# Substitutions in a helical minibinder against a Micrococcales ester cyclase

The starting design is an 86-residue helical minibinder that lays its first helix against a largely loop-built, proline-rich surface of an ester cyclase from Micrococcales. All structures and outcomes described here are computational predictions, with no experimental measurement behind them.

Target sequence: MSADAIAKSVDAMNSHDAKAFAATYAADAVVHDPLYPQPLKGRDAVEQDMVELLRAFPDVSLTVGPLFQDGGTFAAEYTLRGTHQGPLASPGGEIAATGNSFINNAAVFSTFNADGEVTEERRYYDAAGIMAQLGVTPAP

Starting design: SDDDIEEGRQLRTYLWIYVVSLLQAYGIQELGEAVYDILFEAPDVDDASLEETQDRLLDLFRERAGDNPAFIEAAEELFAAFDAAN

Computed backbone of the complex, before any changes:
Amino acid sequence: MSADAIAKSVDAMNSHDAKAFAATYAADAVVHDPLYPQPLKGRDAVEQDMVELLRAFPDVSLTVGPLFQDGGTFAAEYTLRGTHQGPLASPGGEIAATGNSFINNAAVFSTFNADGEVTEERRYYDAAGIMAQLGVTPAP
Amino acid sequence: SDDDIEEGRQLRTYLWIYVVSLLQAYGIQELGEAVYDILFEAPDVDDASLEETQDRLLDLFRERAGDNPAFIEAAEELFAAFDAAN
Repeated sequence: MSADAIAKSVDAMNSHDAKAFAATYAADAVVHDPLYPQPLKGRDAVEQDMVELLRAFPDVSLTVGPLFQDGGTFAAEYTLRGTHQGPLASPGGEIAATGNSFINNAAVFSTFNADGEVTEERRYYDAAGIMAQLGVTPAP
Repeated sequence: SDDDIEEGRQLRTYLWIYVVSLLQAYGIQELGEAVYDILFEAPDVDDASLEETQDRLLDLFRERAGDNPAFIEAAEELFAAFDAAN
């Protein structure tokens, strides 16, 4: 059930279908992401985040490593790749396409409801590393 | 001017990305909302200099995480490096 749900979300992202991706989350899902000061709450917020990702990186691809479980908590490593071919939304405005590519490894912890939808998710990744790969921010 | 405001917002976005990465490294992501407020929501955000903004962040850090001197030092080094690059 949980492995099938993860495969479905990976397939949805690799099909570049934000609505299908968001459908793998519960209507009341809570998603903790390093770049958001508050959790993403609900399916609509997850969908909008994916719309913005696909706009900036239309060729995005996602792979997932082995699934680990302790009680009701599931964890996996994810690898996201993309090319910065469109504007990237940010709190200070849009970041114009650079044409550069990135690779991002994330650790993701998730819980699922009985229908196999994500109810809570915590994402851990190197956001500054992505921006450095894109050449957007100077490396300190 | 409008160009100066846009440039300042871009610099605060870059600073945001570096600061949240530092918060994650030190396990204090709960400060993220307060950092965001200082960078983007404060009423004078477009009038504040980068130096003033960084001072506000350091005040926050010393108040909320002052018992972690390694974090405070890392934040100071980050801001110094950020200034040198920009």

Below, residues belong to the binder unless introduced as the target's. In helix 1, I17 rests against target A127, A128 and M131, while Y14 and Y18 meet the target's C-terminal tail. T13, W16, S21 and Q24 hydrogen-bond to the target backbone at G92, L35, A128 and Y125, respectively. Helix 2 sets E33 against target Q38, and Y36 and F40 against target P91. In helix 4, L78, A81 and A85 cover the tail's prolines.

Each variant is made from, and compared with, the best design so far, called the working design.

## 1. Q29->H, L78->M, A85->S

With Q29->H, L78->M and A85->S, the variant ranks lower than the starting design. H29 grazes target Y124 as glutamine did, and S85 still lies against target P138. However, M78 gives up leucine's contact with target P140, and A81 also leaves that proline. Looser cover of the tail may explain the decline.

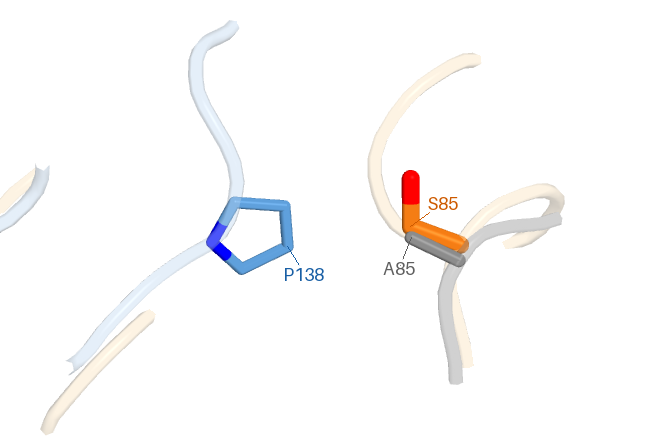
A85->S beside target P138, with the old side chain in gray, the new one in orange and the target in blue. Each close-up shows one of several predicted models, with close polar atoms joined by dashes; only those that persist from model to model count as bonds in the text.

## 2. G32->S, E41->V, A48->L

Combining G32->S, E41->V and A48->L gives a variant that ranks higher and becomes the working design. S32 only brushes target P37, like the glycine before it, and positions 41 and 48 have no lasting target contact before or after. The S21 bond to target A128 and the A85 contact with target P138 disappear, so the contacts do not explain the gain.

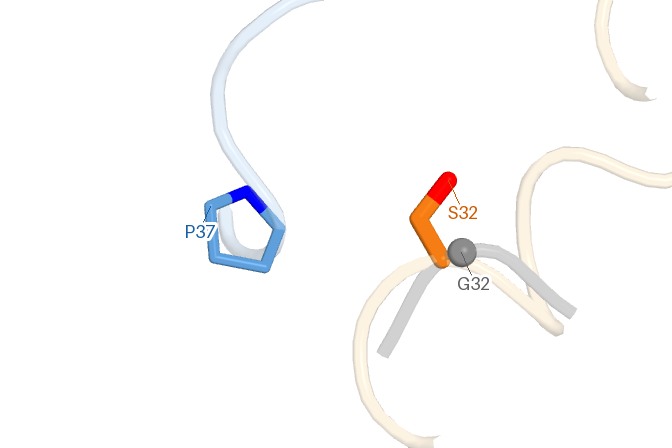
G32->S next to target P37.

## 3. Y14->S, I17->M, S32->W

The variant carrying Y14->S, I17->M and S32->W ranks far lower. It has no reliable placement on the target. In the working design, Y14 lies along target V136, T137 and P138 and bonds to the V136 backbone, a reach serine probably lacks. The longer M17 or bulky W32 could also crowd the interface.

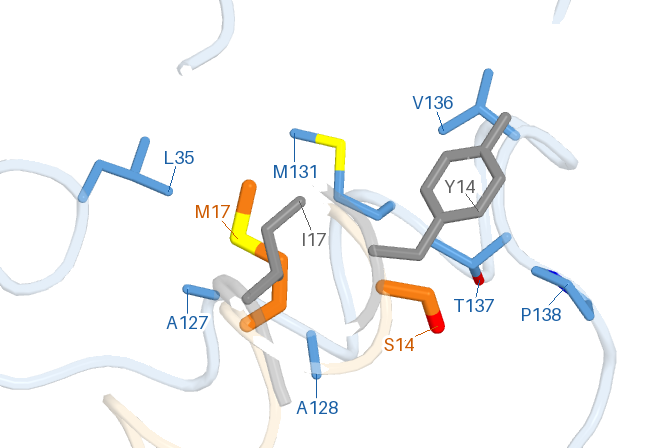
I17->M and Y14->S with target A127, A128, M131 and V136 to P138.

## 4. Y14->S, V20->Y, Q29->W

Together, Y14->S, V20->Y and Q29->W rank far lower. Again no dependable complex emerges. The recurrence of Y14->S casts suspicion on losing that ring, but large aromatics also replace V20 and Q29, which only skim the target and may have little room to grow.

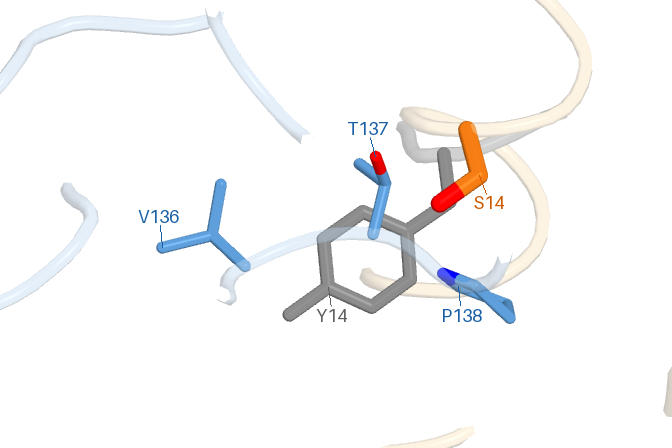
Y14->S alongside target V136, T137 and P138.

## 5. R9->N, Y18->R, A81->L

Introducing R9->N, Y18->R and A81->L lowers the rank. N9 preserves the contact with target G92. R18 still reaches target P140 but loses tyrosine's packing against target A128 and T137 and its bond to the target P138 backbone, while L81 leaves target P140. A flexible, charged side chain may hold the tail less well than a ring.

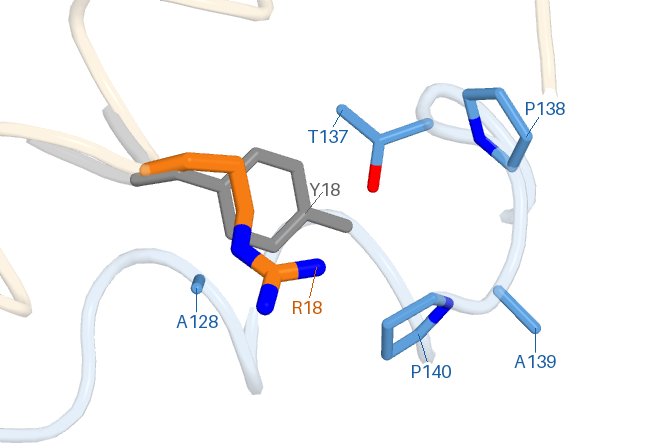
Y18->R with target A128 and T137 to P140.

## 6. Y14->I, Q24->H, F40->L

This variant, with Y14->I, Q24->H and F40->L, ranks lower. I14 meets target I95 and V136 but has no hydroxyl to bond to the backbone. H24 shifts from target Y124 to target P34, dropping the bond to target Y125, while L40 stays on target P91. T13 also loses its bond to target G92, and new packing elsewhere apparently fails to offset these polar losses.

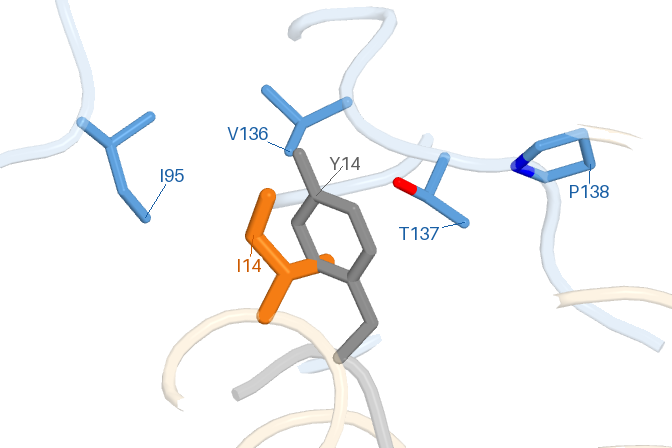
Y14->I with target I95 and V136 to P138.

## 7. I17->Y, Q24->L, F40->V

The substitutions I17->Y, Q24->L and F40->V leave the design ranked lower. Y17 trades target A128 for target L35, and V40 remains against target P91. L24 lies against target Y124 and Y125 but cannot reproduce glutamine's hydrogen bond. That loss is one plausible cost, although S21 regains its bond to target A128.

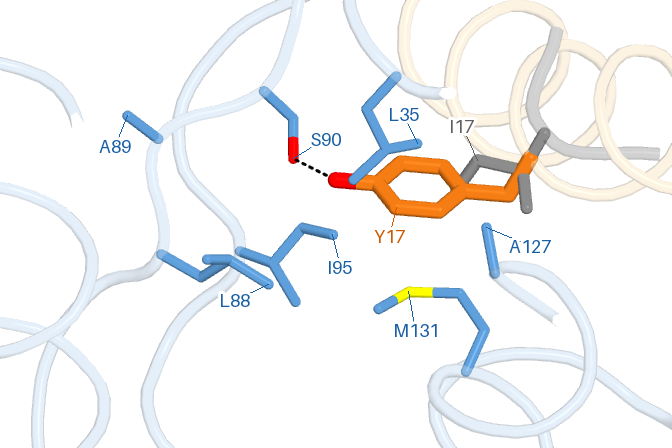
I17->Y amid target residues including L35, A127 and M131.

## 8. F40->S

On its own, F40->S ranks far lower. Phenylalanine had covered target P91, and with serine the binder finds no convincing position. Aromatic faces pair well with proline rings, so a small polar side chain probably removes an important anchor.

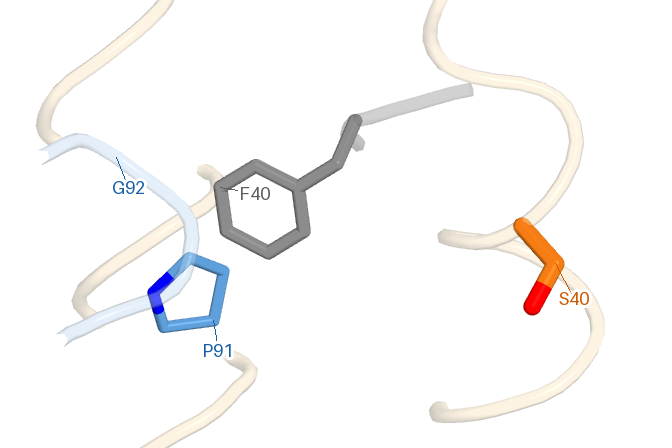
F40->S near target P91 and G92, with the variant overlaid on the working design's pose.

## 9. F40->L

The single substitution F40->L also ranks far lower. The binder's placement is again uncertain, suggesting that hydrophobicity alone cannot replace the ring at target P91. Leucine and valine do reach that proline in variants 6 and 7, so the severity seems to depend on the accompanying substitutions.

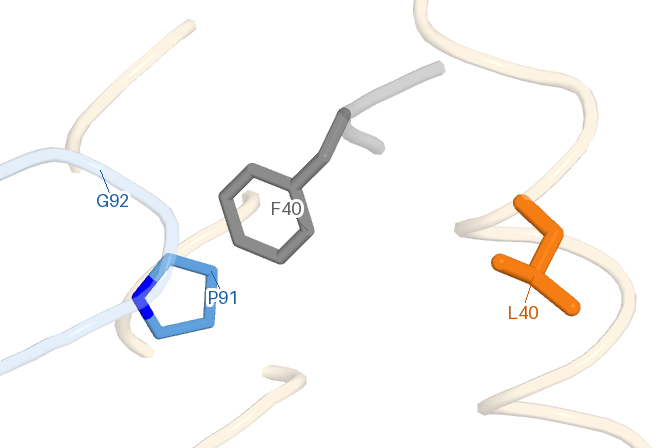
F40->L superposed on the working design's pose, beside target P91 and G92.

## 10. V20->W

With V20->W alone, the design ranks far lower. Valine lightly touches target P34 and L35, whereas the tryptophan variant cannot be placed with confidence. The site probably lacks room for a large ring, which also fits V20->Y in variant 4.

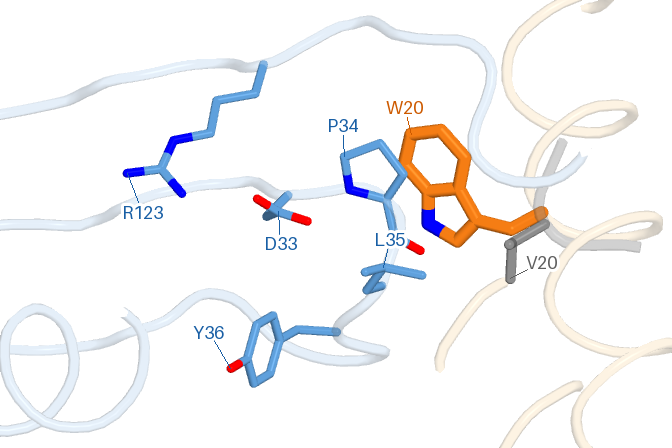
V20->W with target D33 to Y36 and R123.

## 11. Y18->W

Y18->W ranks higher and is carried forward. Tryptophan keeps the hydrogen bond to the target P138 backbone, while its packing moves from target A128, T137 and P140 to target P138, A139 and P140. The broader indole appears to suit this proline-rich tip, even though Y14 loses its bond to target V136.

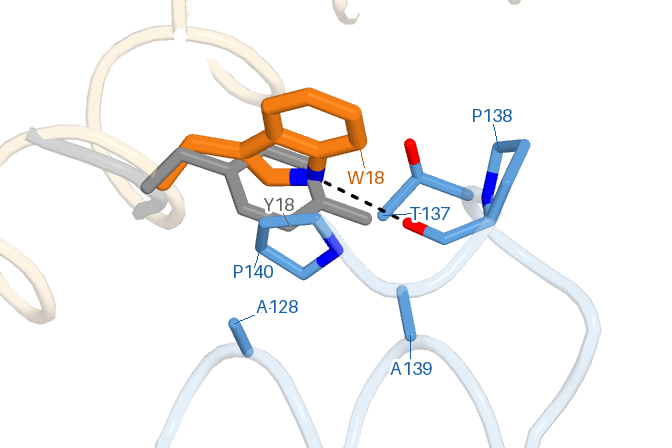
Y18->W beside target A128 and T137 to P140.

## 12. I17->Y, Q24->I, L50->I

Added to the new working design, I17->Y, Q24->I and L50->I rank lower. Y17 meets target L35 and M131 but leaves target A127 and A128. I24 abandons target Y124 and Y125 for target P34, and position 50 stays outside the interface. New bonds from S21 to target D126 and A127 seem insufficient to compensate.

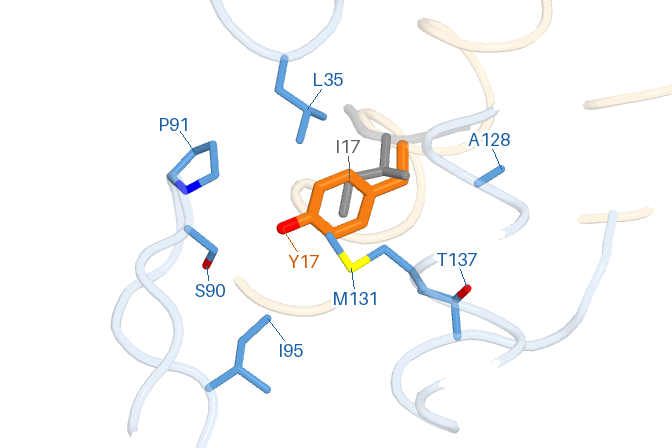
I17->Y with surrounding target residues including L35, A128 and M131.

## 13. I17->V, Q24->I, E33->R

A variant combining I17->V, Q24->I and E33->R ranks lower. V17 retains isoleucine's partners and adds target L35. I24 again loses the bond to target Y125, and R33 lies against target P37 and Q38 without glutamate's bond to the latter. These polar losses are the likelier causes, despite a new bond from N86 to target T137.

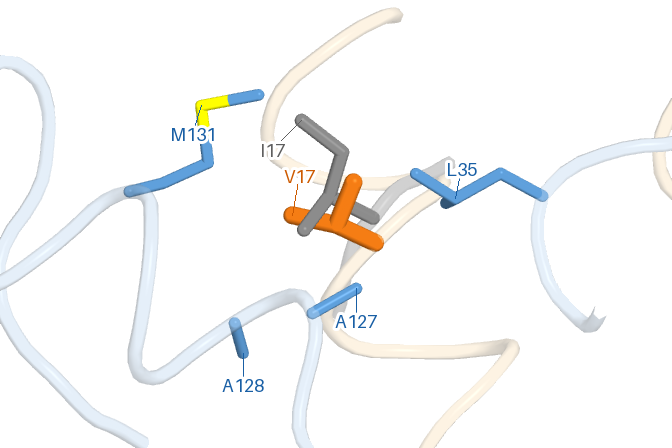
I17->V among target L35, A127, A128 and M131.

## 14. I17->V, V20->S, Y36->G

With I17->V, V20->S and Y36->G, the variant ranks higher and replaces the working design. V17 keeps target A127, A128 and M131, and S20 now hydrogen-bonds to the target P34 backbone. G36 surrenders tyrosine's packing against target P37 and P91, and E33 loses its bond to target Q38. Meanwhile, W16 gains backbone bonds to target P34 and L35 and rests against target Y36. Better pairing with this loop's backbone may drive the improvement, though no substitution is isolated.

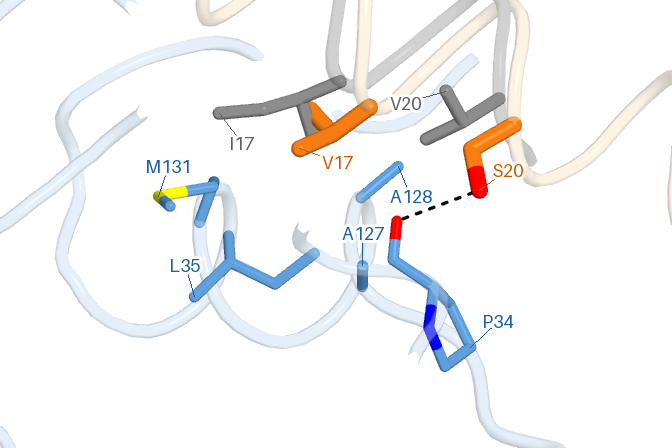
I17->V and V20->S with target P34, L35, A127, A128 and M131.

## 15. W18->I

Alone, W18->I ranks far lower. Isoleucine merely grazes target A128, losing the packing along target P138 to P140 and the backbone bond there. N86 also releases target T137. A branched aliphatic side chain offers neither a flat face nor a hydrogen-bond donor, and the tail appears to favor a residue with both.

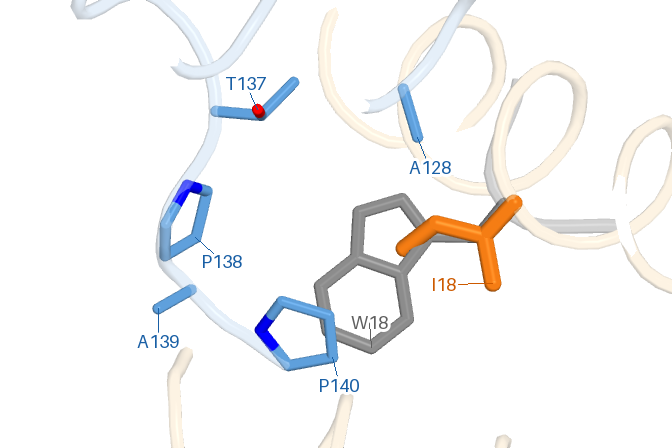
W18->I near target A128 and T137 to P140.

## 16. Q24->Y, F40->V, N86->G

The combination of Q24->Y, F40->V and N86->G ranks far lower. No trustworthy arrangement is predicted. It replaces the amides that bond to target Y125 and T137, along with the ring that now covers target P37, P91 and G92. Variants 8 and 9 suggest that losing F40 could suffice.

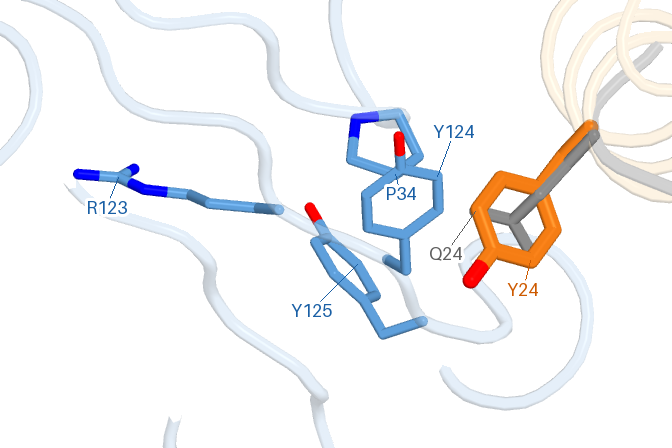
Q24->Y overlaid on the working design's pose, with target P34, R123, Y124 and Y125.

## 17. W18->Y, S20->A, I28->L

Making W18->Y, S20->A and I28->L puts the variant far lower in rank. Y18 keeps the bond to target P138 but covers less of the tail, and A20 lacks the hydroxyl that bonded to target P34. Position 28 remains without stable contact, while Q24 and N86 lose their bonds to target Y125 and T137. The result plausibly reflects undoing variant 11's gain together with these polar losses.

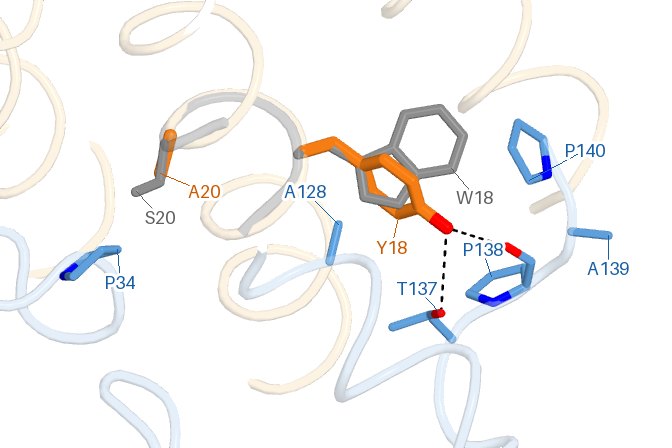
W18->Y and S20->A with target P34, A128 and T137 to P140.

## The final design and what the target favors

Variant 14 is the best design overall. It ranks far higher than the start, has a confidently predicted interface, and carries I17->V, Y18->W, V20->S, G32->S, Y36->G, E41->V and A48->L.

Final design: SDDDIEEGRQLRTYLWVWVSSLLQAYGIQELSEAVGDILFVAPDVDDLSLEETQDRLLDLFRERAGDNPAFIEAAEELFAAFDAAN

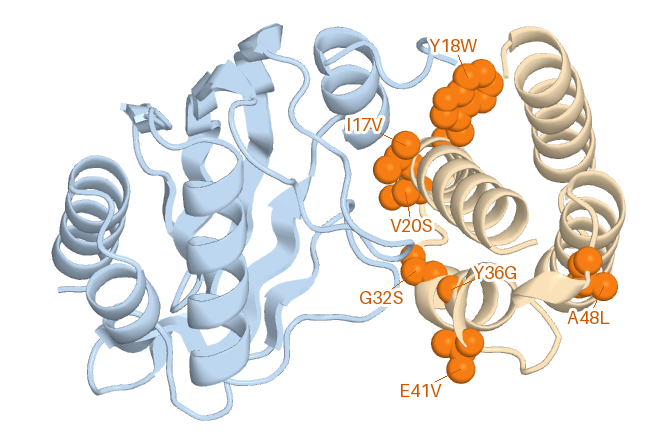
The final complex, with the target in pale blue, the binder in pale orange and side chains that differ from the start as orange spheres.

The predictions most clearly favor aromatic rings against the target's prolines: tryptophan at binder position 18, which covers target P138 to P140 and bonds to the backbone there, and phenylalanine at 40, against target P91. Single substitutions support both.

With less certainty, because the evidence comes from combined changes, they favor tyrosine at 14 along the tail, valine or isoleucine at 17 against target A127, A128 and M131, and polar side chains that reach the target backbone: serine at 20 for target P34 and glutamine at 24 for target Y125. T13 and W16 also bond to the target backbone but are never varied.

The predictions argue against small or aliphatic replacements at 40, isoleucine at 18 and bulky rings at 20, and more tentatively against arginine at 18 or giving up Y14 or Q24.